Biochemist: What is the target, and where does the binder sit?

Structural biologist: It is a c-type cytochrome from Cytophagales. The binder, a 93-residue miniprotein, lays its first and fourth helices across a largely helical site with aromatic, small polar and charged side chains. Nothing here is measured: the structures and all changes in binding are computed.

Biochemist: The target sequence is MLKFRKIVQYAVTTSTPKESTAFGRYLATTCQSCHRQDLKGGAPMAPGYPPVPDISATGAPGKWSQAEFIATLRSGKTPEGKALRNEFMPWQNIAYFSDDELHAIRSYLLSVY

The starting binder, our first baseline, is SEEREREARIFKIMMPIPLEIVIAMAKREGGPLSPEVIRWAEEQIRRLKDEDLDPREFADEAQERLKKFESSKDLSDDLKDFLERFLAVLKAQ

What happens with binder Leu90 to Phe?

Structural biologist: Leu90, in the fourth helix, only grazes target Tyr26. Computed binding goes down sharply. The Phe finds no lasting partner, the binder shifts, and binder Met14 loses a backbone hydrogen bond with target Thr30. The ring may be too bulky here.

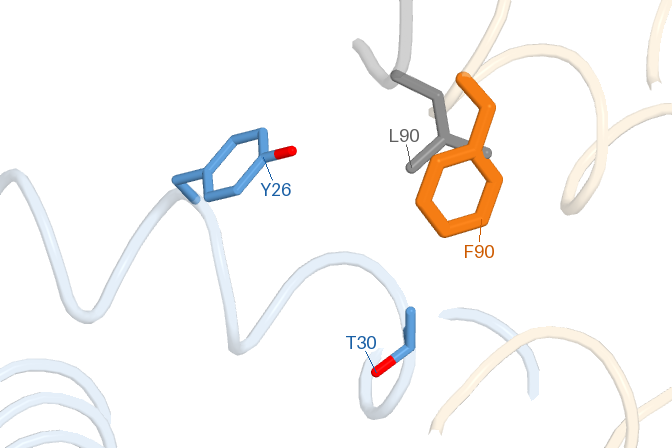
Leu90 to Phe near target Tyr26 and Thr30, with the old side chain gray, the new one orange and target residues blue. Here and below, any dashes link polar atoms that lie close in one sampled model; the text counts only contacts that most of the models share.

Biochemist: And Pro18 to Val, in the first helix?

Structural biologist: Pro18 brushes target Thr30 and Ser33. The mutation is predicted to be strongly deleterious, and the model cannot place the binder reliably. Such light contacts don't explain that; perhaps proline shapes the helix.

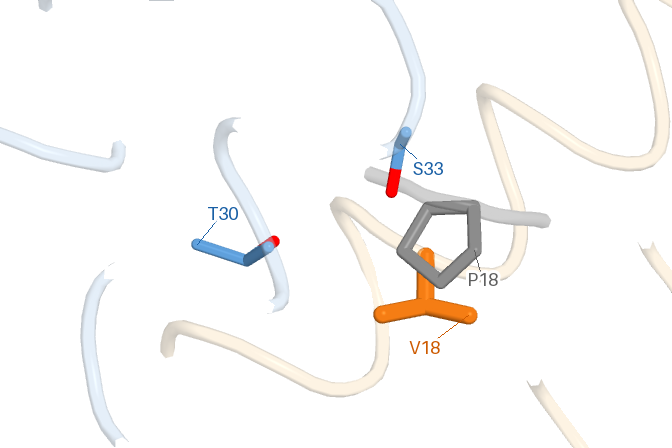
Pro18 to Val, overlaid on the baseline pose beside target Thr30 and Ser33.

Biochemist: What about Met14 to Phe with Ile17 to His?

Structural biologist: Met14 lies against target Tyr26, Leu27 and Thr30, and Ile17 against target Thr30, Pro90 and Asn93. By the model, this mutant is far less likely to bind. No dependable pose emerges. Rigid rings may fit poorly where aliphatic chains sat, though either mutation could be responsible.

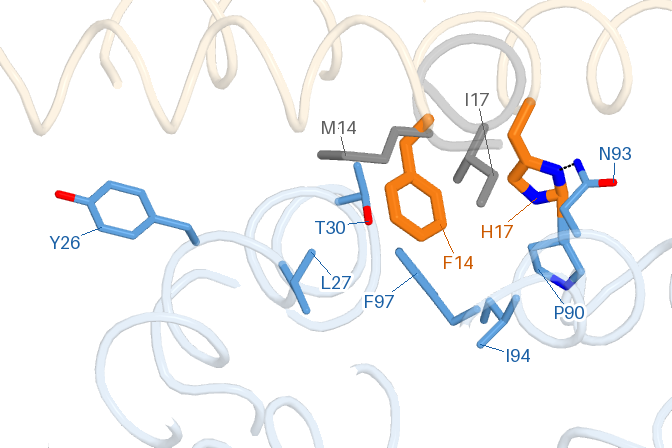
Met14 to Phe and Ile17 to His, with target Tyr26, Leu27, Thr30, Pro90 and Asn93.

Biochemist: Glu7 to Ala, Gly31 to Lys and Ala92 to Lys together?

Structural biologist: Glu7 forms a salt bridge with target Arg5, Gly31 is in a loop without steady target contact, and Ala92 skims target Phe4. Computed binding falls steeply. None of the new residues holds the target, the pose moves, and binder Arg6 loses its salt bridge with target Glu101. Losing charge pairs plausibly hurts, but the mutations can't be separated.

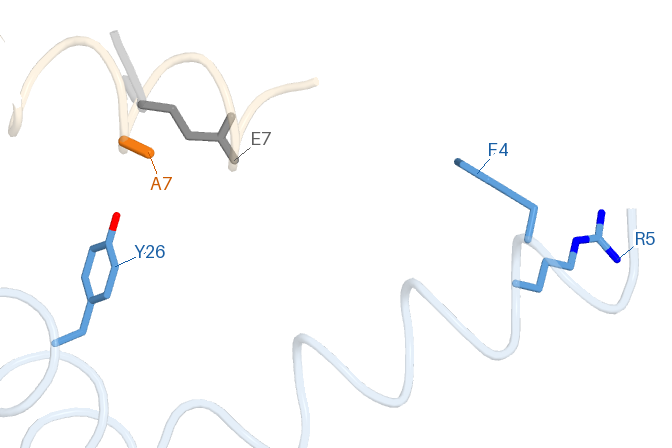
Glu7 to Ala, with target Phe4, Arg5 and Tyr26.

Biochemist: How does Arg9 to Tyr fare?

Structural biologist: Arg9 pairs with target Glu101 and hydrogen-bonds to the backbone of target Tyr96. The change is predicted to impair binding severely, leaving the pose uncertain. Tyrosine cannot supply the positive charge, which probably matters.

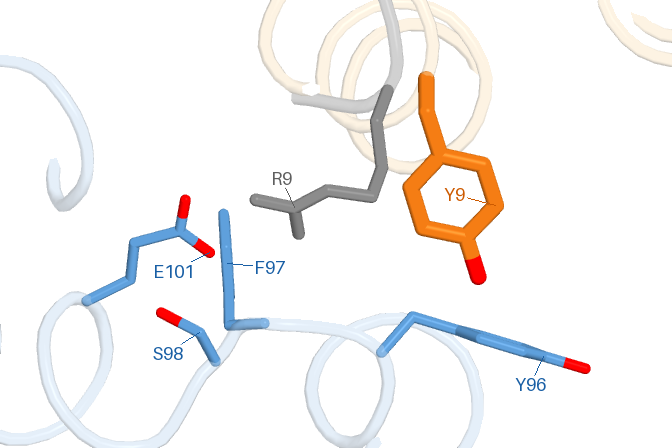
Arg9 to Tyr, overlaid on the baseline pose near target Tyr96 and Glu101.

Biochemist: And Phe86 to His?

Structural biologist: Phe86, in the fourth helix, rests on target Thr29 and Thr30. Computed binding goes down. His hydrogen-bonds to target Ser33 instead, which apparently doesn't repay the lost hydrophobic cover over the threonines.

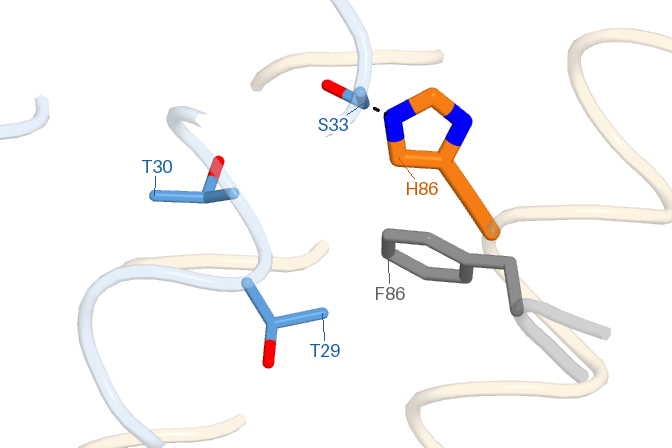
Phe86 to His, with target Thr29, Thr30 and Ser33.

Biochemist: One turn away, Phe82 to Leu?

Structural biologist: Phe82 covers target Gln32 and Ser33. The mutation is predicted to be deleterious. Leu keeps only Ser33, and binder Met14 comes off target Thr30. The broader ring may help seat both helices.

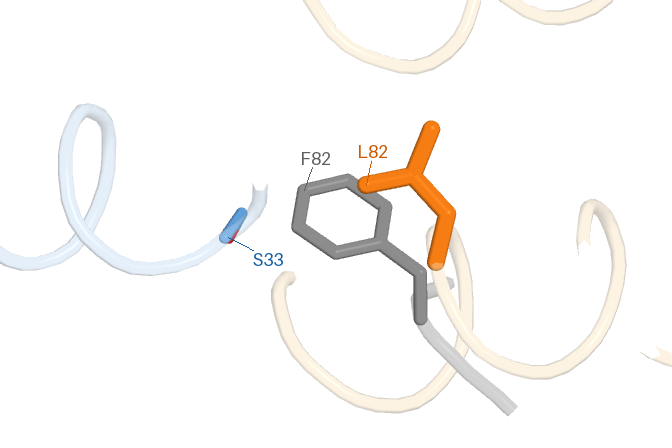
Phe82 to Leu beside target Ser33, with the old binder overlaid on the new pose.

Biochemist: What about Ile21 to Val, Arg56 to Ala and Ala92 to Lys?

Structural biologist: Ile21 contacts target Ser33 and Cys34, Arg56 in the third helix sits near target Arg5, and Ala92 again skims target Phe4. Computed binding goes up, and all three enter the baseline. Val21 lightly touches target Ser33, Cys34 and Met45, while Ala56 and Lys92 make no steady contact. Relieving repulsion between the arginines is a plausible reason, but no mutant isolates it.

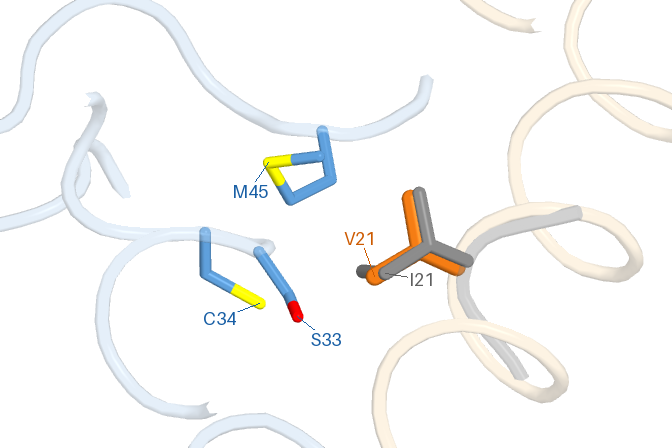
Ile21 to Val, with target Ser33, Cys34 and Met45.

Biochemist: Then Ile13 to Val with Phe82 to Met?

Structural biologist: Ile13 leans on target Tyr96 and Phe97, and Phe82 on target Gln32 and Ser33. The pair is predicted to impair binding greatly. Val keeps only Phe97, while Met reaches target Ser33, Cys34 and Met45. The binder shifts, and its Arg9 loses the hydrogen bond to Tyr96. Thinner packing against the aromatics, the missing ring, or both could be the cause.

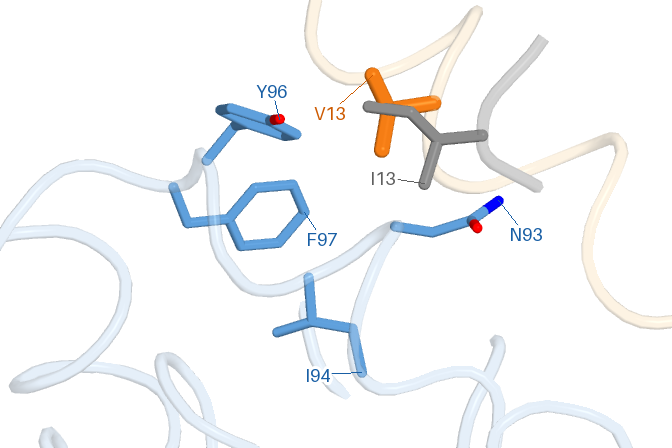
Ile13 to Val, with target Tyr96 and Phe97.

Biochemist: Arg9 to Lys, Ile17 to Leu and Pro18 to Leu?

Structural biologist: Arg9 holds target Tyr96 and Glu101, Ile17 meets target Thr30, Pro90 and Asn93, and Pro18 grazes target Thr30 and Ser33. This mutant is much less likely to bind, by the model, and has no trustworthy pose. Lys keeps the charge but lacks arginine's hydrogen-bonding geometry; still, any of the three might be at fault.

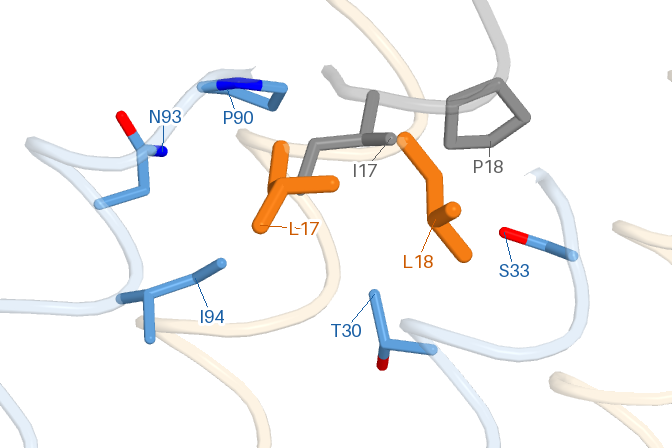
Ile17 to Leu and Pro18 to Leu, with target Thr30, Ser33, Pro90 and Asn93.

Biochemist: And Ile10 to Phe with Ala24 to Gly?

Structural biologist: Ile10 nestles among target Phe23, Leu27, Phe97 and Glu101; Ala24 just reaches target Tyr49. Computed binding drops a long way, with no reliable placement. Phe may overfill that hydrophobic patch, and Gly may loosen the helix.

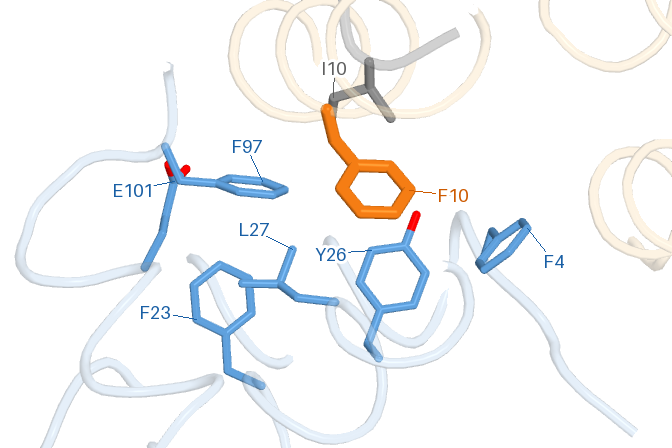
Ile10 to Phe, with target Phe23, Leu27, Phe97 and Glu101.

Biochemist: What of Glu20 to Gln with Ala24 to Gln?

Structural biologist: Glu20 has no steady partner, and Ala24 has only that touch on target Tyr49. Together they are predicted to improve binding, and both join the baseline. Gln24 lies against Tyr49, and Gln20 brushes target Pro90 and Asn93. The pose shifts, bringing binder Asp78 onto target Ala46 and binder Phe82 onto target Met45, though Arg9 loses its backbone hydrogen bond. Wider contact with this target loop may explain the gain.

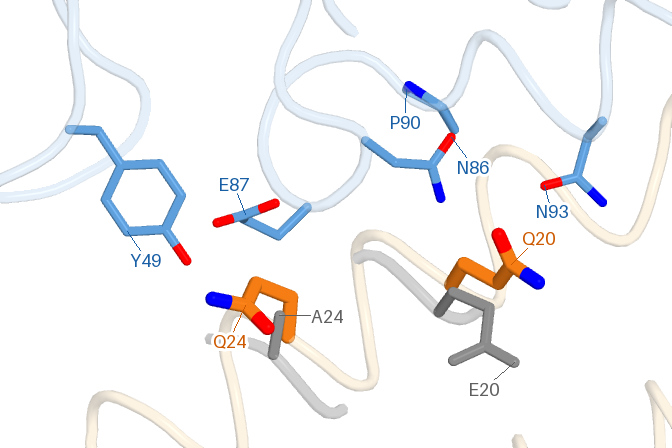
Glu20 to Gln and Ala24 to Gln near target Tyr49, Pro90 and Asn93, with the old binder overlaid on the new pose.

Biochemist: Now Gln20 to Lys?

Structural biologist: Gln20 sits loosely by target Pro90 and Asn93. The mutation is predicted to be neutral, so Gln stays. Lys hydrogen-bonds to Asn93, but binder Glu7 loses contact with target Phe4, perhaps offsetting it.

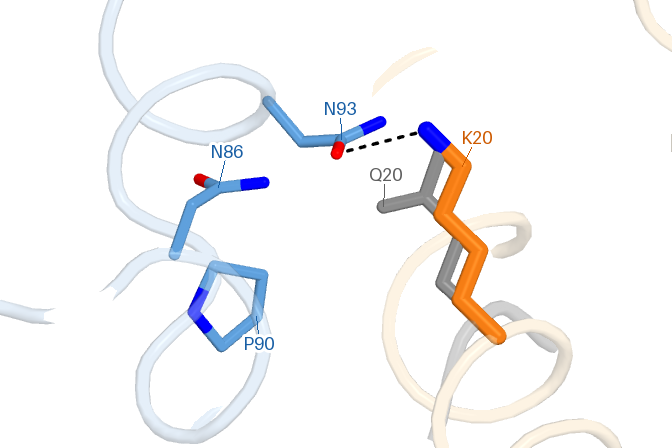
Gln20 to Lys, with target Pro90 and Asn93.

Biochemist: And Arg28 to His?

Structural biologist: Arg28 now lies along target Tyr49. Computed binding is about unchanged, and Arg stays. His keeps that contact and hydrogen-bonds to the backbone of target Pro47. Either flat group seems to suit the tyrosine.

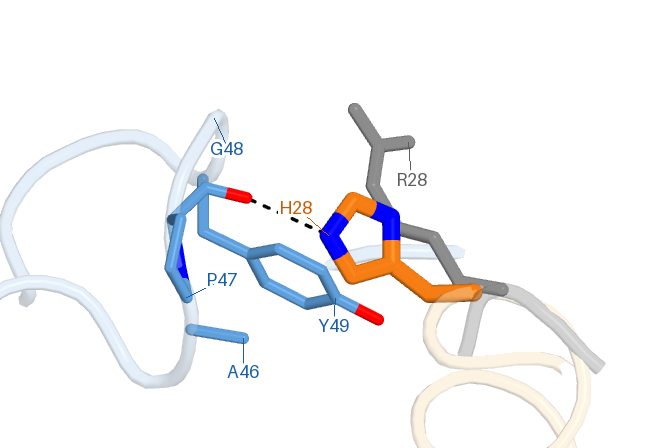
Arg28 to His, with target Pro47 and Tyr49.

Biochemist: What does Pro16 to Ser do?

Structural biologist: Pro16, in the first helix, grazes target Asn93. The mutation is predicted to be beneficial and is carried forward. Ser hydrogen-bonds to Asn93, binder Arg9 regains the backbone of target Tyr96, and binder Ile17 meets target Ile94, although binder Gln24 leaves target Tyr49. A small polar group probably suits the asparagine, and removing proline may relax the helix.

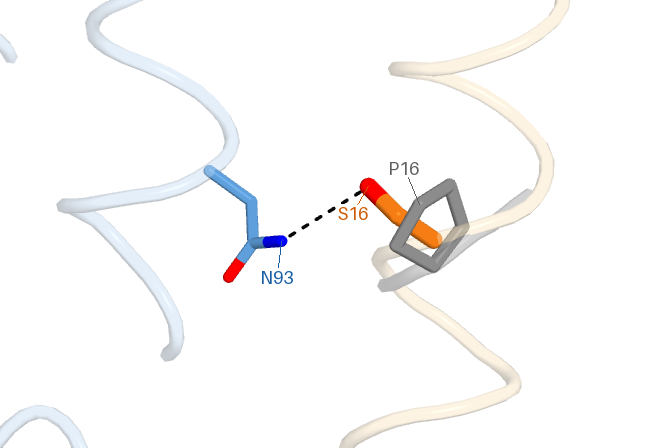
Pro16 to Ser beside target Asn93.

Biochemist: Ile17 to Tyr with Gln24 to Leu?

Structural biologist: Ile17 now contacts target Asn93 and Ile94, and Gln24 target Glu87. Computed binding goes down markedly. Tyr adds target Thr30 and Pro90, and Leu stays on Glu87, but binder Ser16 loses its hydrogen bond. The ring may crowd that bond out, or Leu may be a poor neighbor for a carboxylate.

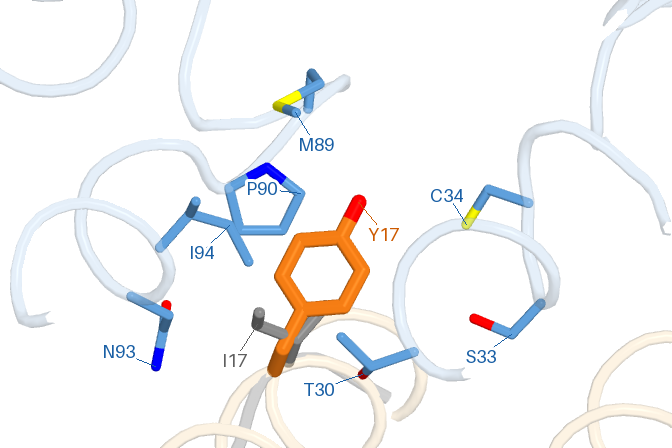
Ile17 to Tyr, with target Thr30, Pro90, Asn93 and Ile94.

Biochemist: And Glu3 to Gln?

Structural biologist: Glu3, near the start of the first helix, just touches target Val8. The model predicts no real change in binding, so Glu remains. Gln skims target Val8 and Val12, suggesting that charge matters little at this edge.

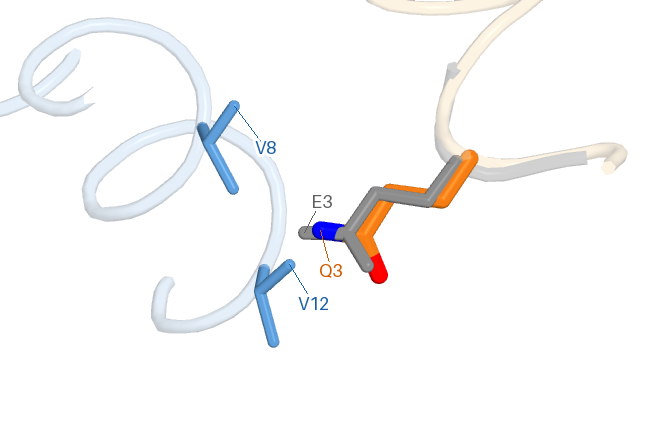
Glu3 to Gln, with target Val8 and Val12.

Biochemist: Which design comes out best overall?

Structural biologist: The baseline carrying Ser16, Gln20, Val21, Gln24, Ala56 and Lys92. Its interface is confidently modelled, and its predicted binding is far better than the start's.

Its sequence is SEEREREARIFKIMMSIPLQVVIQMAKREGGPLSPEVIRWAEEQIRRLKDEDLDPAEFADEAQERLKKFESSKDLSDDLKDFLERFLAVLKKQ

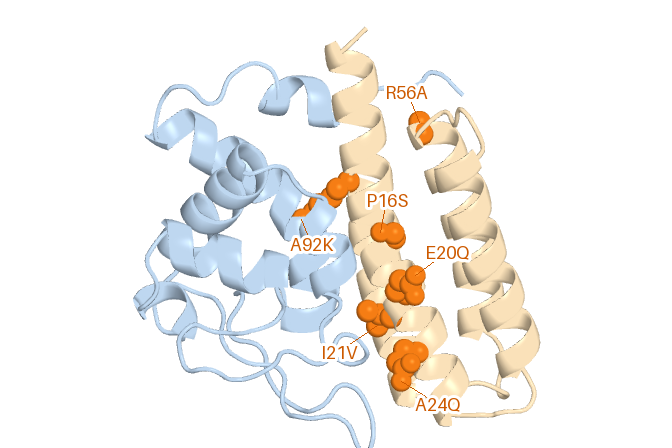
The final complex, with the target pale blue, the binder pale orange and side chains that differ from the start as orange spheres.

Biochemist: So what does this target want from a binder?

Structural biologist: The predictions favor an aliphatic stripe on the first helix: binder Ile10, Ile13, Met14 and Ile17 against target Phe23, Tyr26, Leu27, Ile94, Tyr96 and Phe97. Charge pairs flank it, with binder Arg6 and Arg9 on target Glu101, and binder Glu7 on target Arg5. They also favor a small hydrogen-bonding residue at binder position 16 for target Asn93, and polar reach from positions 24 and 28 toward target Glu87 and Tyr49. In the fourth helix, Phe is preferred at 82, over target Ser33 and Met45, and at 86, at least in the starting pose.

They disfavor replacing binder Arg9 or Pro18, or putting Phe at 90. New rings in the stripe and a positive charge near target Arg5 also look unfavorable, though that evidence comes from combined mutations.